Researcher: A histidine on a short helical stretch stands beside the strands of this site on a WYL domain-containing protein from unclassified Nitrospirota. The binder is a nanobody, and both chains are numbered sequentially.

Target: MNQRILVSIAYIACRLIAGKKITSLYDTAEAMEIDVKQILDAEFIREFDETHKAGHTKGRMYEYKTSTGHPIEIFIDKRNFILHIKDSAAYFIGNVHKNNICFYNHKEASHFNYEIKAWSGESDKTTAPRFAPALSPNAGLF

Starting nanobody: QVQLQESGGGLVQAGGSLRLSCAASGSVSSDSAMGWYRQAPGKQREFVAISYQRILVYAGSVKGRFTISRDNAKNTVYLQMNSLEPEDTAVYYCNVLQNYRQYWGQGTQVTVSA

In silico complex, binder last:
Amino acid sequence: MNQRILVSIAYIACRLIAGKKITSLYDTAEAMEIDVKQILDAEFIREFDETHKAGHTKGRMYEYKTSTGHPIEIFIDKRNFILHIKDSAAYFIGNVHKNNICFYNHKEASHFNYEIKAWSGESDKTTAPRFAPALSPNAGLF
Amino acid sequence: QVQLQESGGGLVQAGGSLRLSCAASGSVSSDSAMGWYRQAPGKQREFVAISYQRILVYAGSVKGRFTISRDNAKNTVYLQMNSLEPEDTAVYYCNVLQNYRQYWGQGTQVTVSA
């Protein structure tokens, strides 16, 4: 799976669920730190951050694009989400819990686990739960 | 381990309805994702619907006609299929995603005649 798509999913989910503008992630499977600005282009970050509150909502569904331009819909219930890349059959099922972002690509039977290492700010008080560093129990998500 | 048993398939005329059930045995968490896939002869298996927490998602081809529901007390997921069309003819498979593993049922045949 393309790293730009995966980091886009993490960015979108973290902004919507945790209210955090993440700048650094740790990929636990690859044991490497990811500088979000090096993976996502600055225009995507700026556009998403400006429009995420005004996203097209119908119930708990939002429509966006990844940094690679793939249209997505994301359904959110509290910490949980399902994300569909609309020009493919790819569905991602996951959650954002404390400092952890976990999701599973149902089509490819693959999973991804990131830890939030740094963020530049919280959203304008719409989705910003208190940040608390802790080991995630998200291994039992599924 | 999780074992899945589908039921409710059969032959129905176009415009009709069927309700599929999938009973899970073994240890199934309420945090698991449960859903339905289908495979027509000569085609790839395709997503139909999935239930995860309070989130329900449907393939575009079935949205508005099919409804997924879940009874956690019975470890059972249902697929109500209305306004069936011949193109819905397929083997329908139940799927559970738990602990980063997928479990599949044996499938149940749904045949929709014109």

Modeller: That is target His106, hydrogen-bonded by the binder's Tyr37, Asn95 and Gln102. CDR2 lies across the target's strands, while CDR3 reaches Tyr104, His111 and a loop ending at Phe142. Every structure and outcome here is computed, not measured.

Researcher: The first trial is Tyr52Phe in CDR2. The tyrosine hydrogen-bonds to target Asn80 and touches Ile82, Ile93 and Leu141. True or false: the variant would outperform its parent?

Modeller: False, they are predicted to tie, so Tyr52 stays. Phenylalanine loses the hydrogen bond and trades Leu141 for Phe142, but keeps the other contacts. The ring seems to matter more than its hydroxyl.

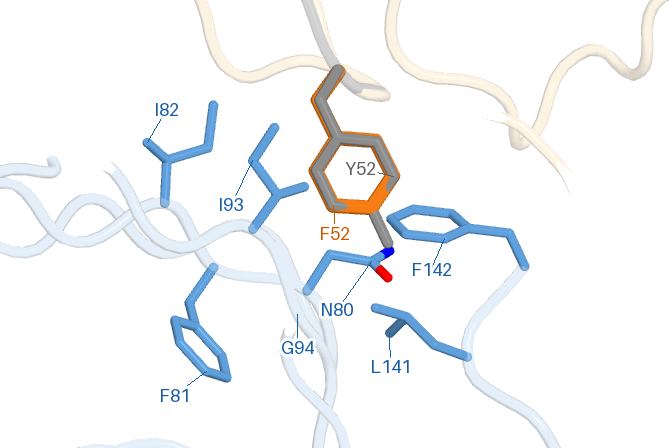
Tyr52Phe near target Asn80, Ile82 and Ile93, with the old side chain gray, the new one orange and target residues blue. Dashes in these pictures mark polar contacts in a single prediction; the text counts only contacts that most of the models share.

Researcher: Gln102, in CDR3, hydrogen-bonds to target Tyr104 and the backbone of His106. Suppose Gln102Glu were introduced. What would happen to binding?

Modeller: It is predicted to weaken sharply, leaving no reliable pose. Glutamate has the same reach, but probably suffers from bringing a charge and losing the amide's ability to donate hydrogen bonds.

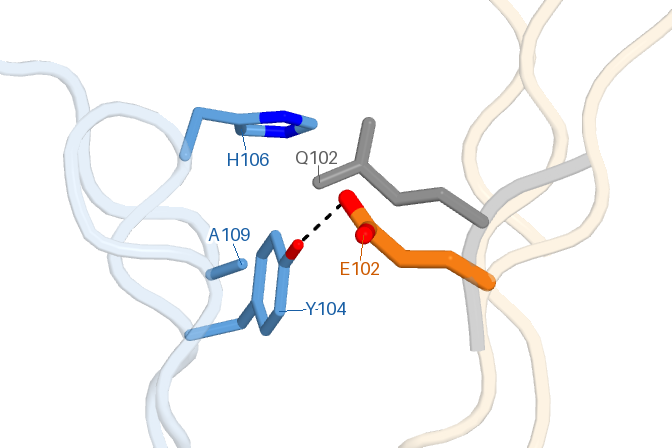
Gln102Glu beside target Tyr104, His106 and Ala109.

Researcher: Asn99, also in CDR3, only grazes target Gly140 and Phe142. What does Asn99Trp do to the strength of the complex?

Modeller: It weakens it greatly in the prediction, and the binder's placement becomes uncertain. The bulky indole may not fit beside the target's loop, though such faint contacts explain little.

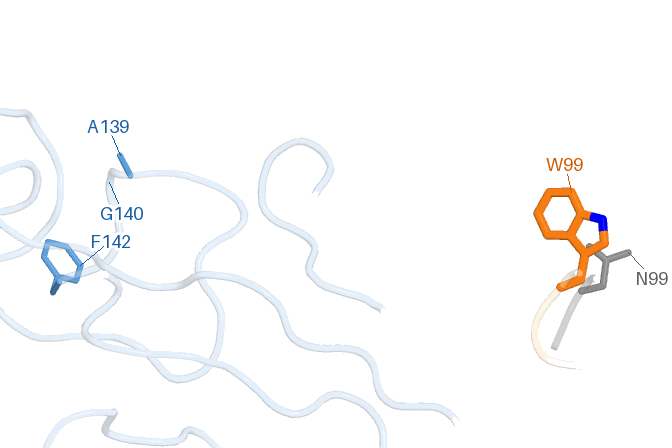
Asn99Trp with target Ala139, Gly140 and Phe142.

Researcher: Back at the glutamine bridging target Tyr104 and His106, is complex formation favoured or disfavoured by Gln102Asn?

Modeller: Disfavoured, according to the model. Asparagine keeps the hydrogen bond to Tyr104 but loses His106, presumably because it is a carbon shorter. Together with the glutamate trial, this suggests that both length and a neutral amide matter.

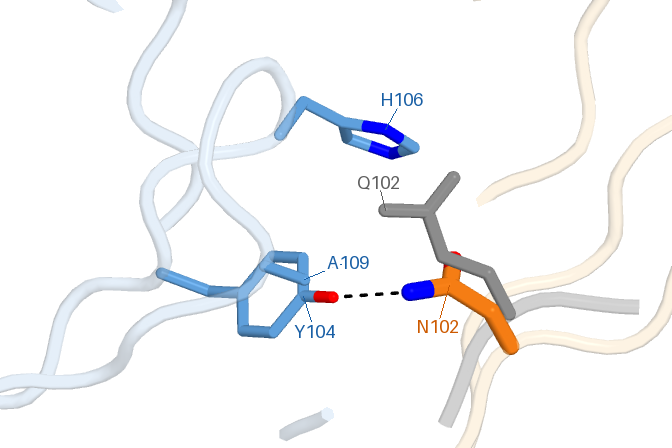
Gln102Asn next to target Tyr104 and His106.

Researcher: Gln53, in CDR2, rests against target Asn80. True or false: Gln53Met would outperform the parent?

Modeller: True, it is predicted to bind better and becomes the parent. Methionine touches the same Asn80, so no new partner explains the gain. The glutamine made no hydrogen bond to the target, and a nonpolar side chain may cost less to withdraw from water.

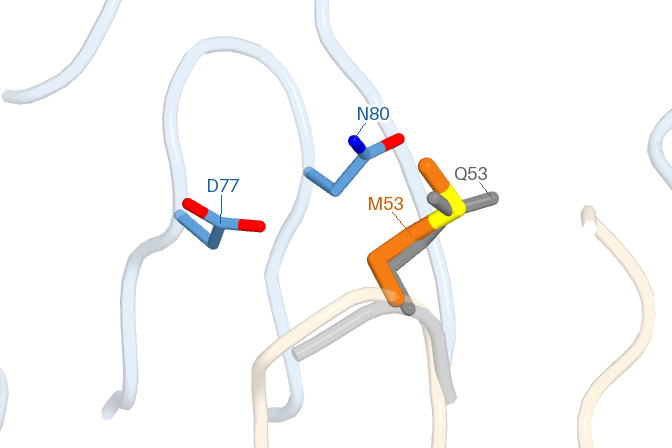
Gln53Met near target Asp77 and Asn80.

Researcher: Ala33, in CDR1, sits against target Ile93. Suppose we introduce Ala33Ser?

Modeller: Predicted binding weakens, so alanine stays. Serine only brushes Ile93, and its hydroxyl is probably a poorer neighbour for that hydrocarbon side chain than a plain methyl group.

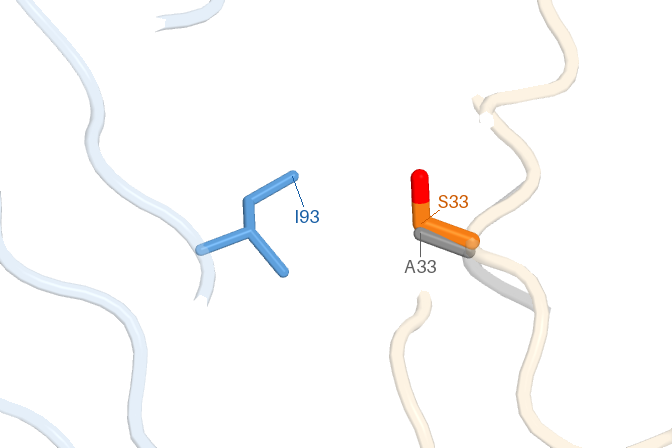
Ala33Ser facing target Ile93.

Researcher: Ile55, in CDR2, nestles among target Phe75, Ile76, Asp77, Asn80, Phe81 and Ile82. What does Ile55Gln do to the complex?

Modeller: The prediction is a much weaker complex, with no dependable binding mode. The isoleucine covers a largely hydrophobic patch, where an amide would likely give up water without finding replacement partners.

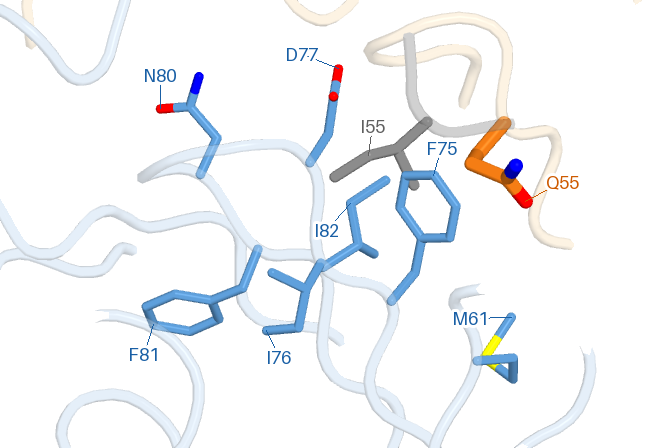
Ile55Gln amid target Phe75, Ile76, Phe81 and Ile82.

Researcher: Ile50, another CDR2 residue, leans on target Ile93. Is complex formation favoured by Ile50Lys?

Modeller: It is strongly disfavoured in the model, and no convincing pose emerges. Lysine probably forces a charge against a nonpolar surface, with nothing to compensate for it.

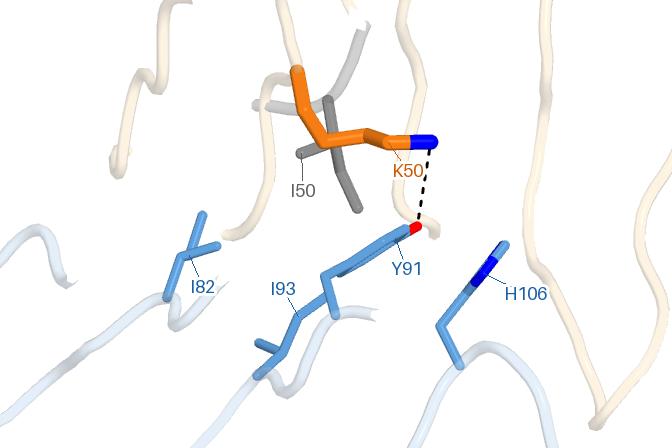
Ile50Lys with target Ile82, Tyr91, Ile93 and His106.

Researcher: Val57, in CDR2, meets target Phe75, Ile82 and Tyr91. True or false: Val57Ile would beat the parent?

Modeller: False, it is predicted to underperform. Isoleucine keeps the same partners. Elsewhere, binder Leu97 gains contact with target Leu141 and binder Asn99 a backbone hydrogen bond to it, while binder Ile55 loses target Asn80. Those shifts do not explain the decline, though the extra carbon may crowd a snug spot.

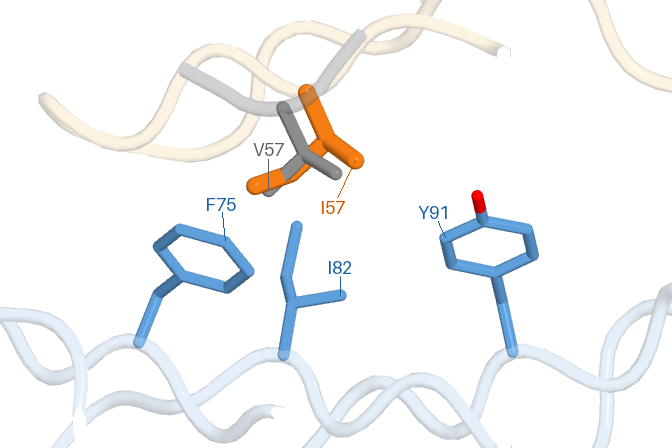
Val57Ile against target Phe75, Ile82 and Tyr91.

Researcher: In the current parent, Tyr100 of CDR3 contacts target His111. What would happen with Tyr100Leu?

Modeller: Binding is expected to improve, and the edit is carried forward. Leucine keeps His111, reaches Phe142 and forms a backbone-to-backbone hydrogen bond with Leu141. The smaller nonpolar side chain may let CDR3 settle closer to the target's loop.

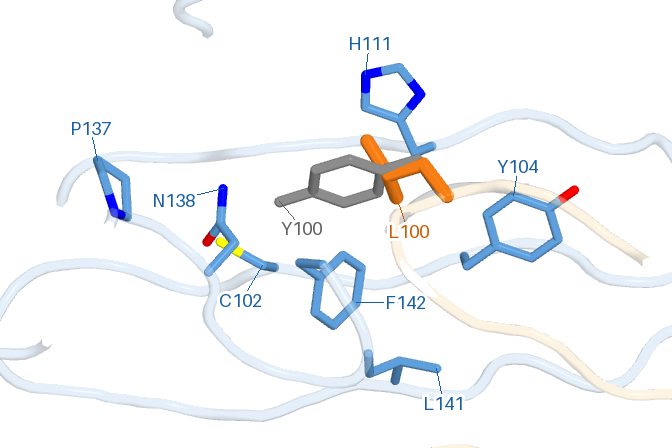
Tyr100Leu among target Tyr104, His111, Leu141 and Phe142.

Researcher: The binder's Met53 lies against target Asn80. What does Met53Phe do to the strength of the complex?

Modeller: It strengthens it in the prediction, giving a new parent. Phenylalanine still touches Asn80, and neighbouring binder Tyr52 gains a hydrogen bond to the backbone of target Gly94. The ring plausibly extends methionine's nonpolar advantage with a flatter, stiffer surface that helps seat CDR2.

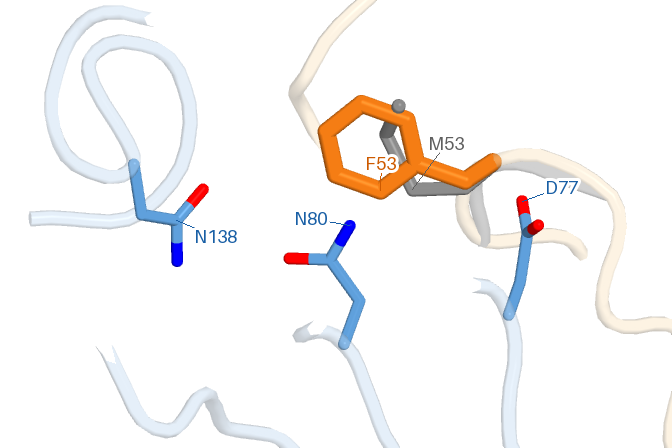
Met53Phe beside target Asp77, Asn80 and Asn138.

Researcher: Binder Ile55 now touches target Phe75, Ile76, Asp77, Phe81 and Ile82. Does Ile55Thr favour or disfavour the complex?

Modeller: The model heavily disfavours it and gives no trustworthy pose. Threonine retains the branching but is smaller and polar. As with glutamine, the likely problem is losing hydrophobic cover over this patch.

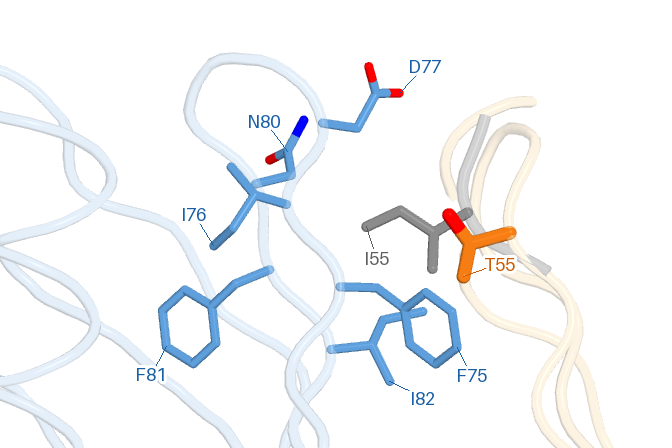
Ile55Thr surrounded by target Phe75, Ile76, Phe81 and Ile82.

Researcher: Binder Ala33 still meets target Ile93. True or false: Ala33Gly would outperform the parent?

Modeller: False, it is predicted to do far worse, with the binder's position left in doubt. Glycine removes the methyl contact and may loosen the backbone. Taken with serine, it suggests a need for a small nonpolar side chain.

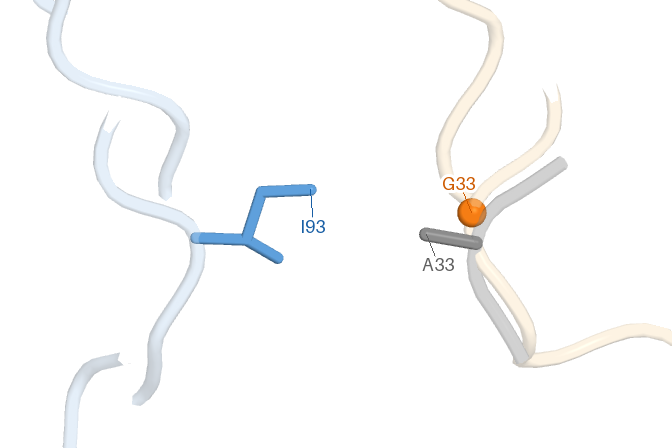
Ala33Gly opposite target Ile93.

Researcher: Binder Tyr52 now hydrogen-bonds to target Asn80, Asn138 and the Gly94 backbone, and touches Phe81, Ile82, Ile93 and Leu141. Suppose it were edited, as Tyr52Trp?

Modeller: Binding would probably weaken, by the prediction, so tyrosine stays. Tryptophan keeps much of the packing but loses Phe81 and those hydrogen bonds. Binder Ile55 regains target Asn80, while binder Ile50 and Leu97 lose target Ile93. Since phenylalanine was tolerated in an earlier parent, bulk seems a likelier cause than the missing hydroxyl alone.

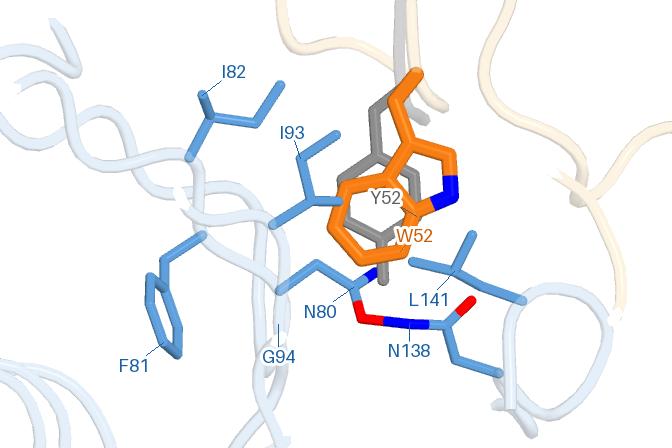
Tyr52Trp near target Asn80, Ile82, Ile93, Gly94 and Leu141.

Researcher: Ser29, in CDR1, just skims target Gly140. What does Ser29Gly do to the complex?

Modeller: Nothing notable to its predicted strength, and the parent stays. Glycine makes no lasting target contact. Binder Leu97 loses target Leu141, and binder Asn99 and Leu100 lose backbone hydrogen bonds to Gly140 and Leu141, respectively. Position 29 looks peripheral, and the tie cautions against giving those loop contacts too much credit.

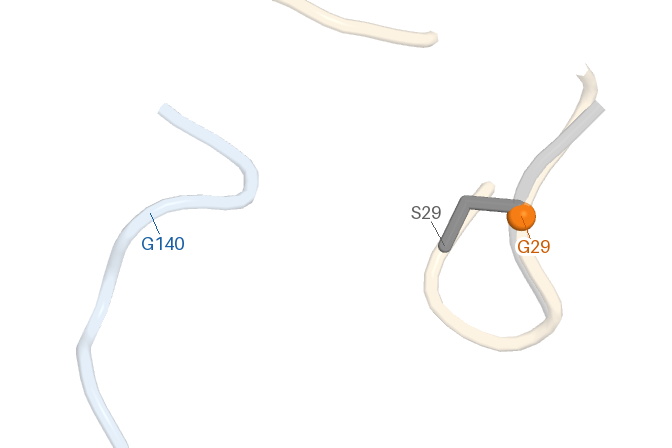
Ser29Gly near target Gly140.

Researcher: Which design comes out best overall?

Modeller: The one carrying Gln53Phe, reached through methionine, and Tyr100Leu. It is predicted to bind far better than the starting nanobody, with a confidently modelled interface.

Final nanobody: QVQLQESGGGLVQAGGSLRLSCAASGSVSSDSAMGWYRQAPGKQREFVAISYFRILVYAGSVKGRFTISRDNAKNTVYLQMNSLEPEDTAVYYCNVLQNLRQYWGQGTQVTVSA

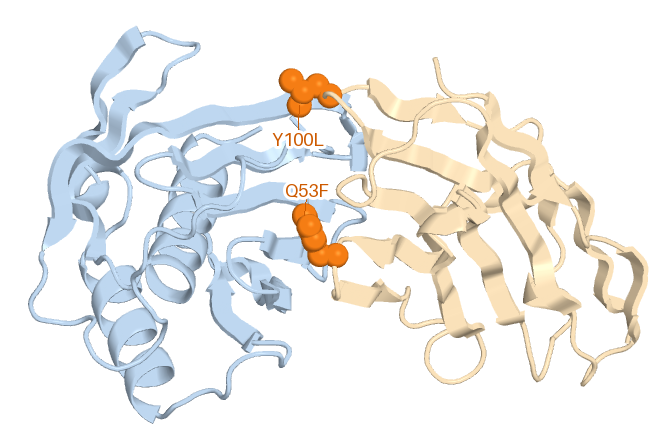
The final complex, with the target pale blue, the binder pale orange and the side chains that differ from the start as orange spheres.

Researcher: What does this target want from a binder?

Modeller: The predictions favour close-fitting nonpolar side chains over its strands: binder Ile55 and Val57 around target Phe75 and Ile82, and binder Ala33 and Ile50 against target Ile93. They favour a tyrosine or phenylalanine ring at binder position 52, a hydrophobic residue at 53, with phenylalanine the best tried, and leucine at 100 beside target His111 and Phe142.

At target Tyr104 and His106, they favour the long, neutral amide of binder Gln102. Binder Tyr37 and Asn95 also hydrogen-bond to His106, though neither is tested by an edit.

They argue against polar or charged replacements at binder positions 33, 50 and 55, glycine at 33, a shorter or acidic side chain at 102, and added bulk at 52, 57 or 99.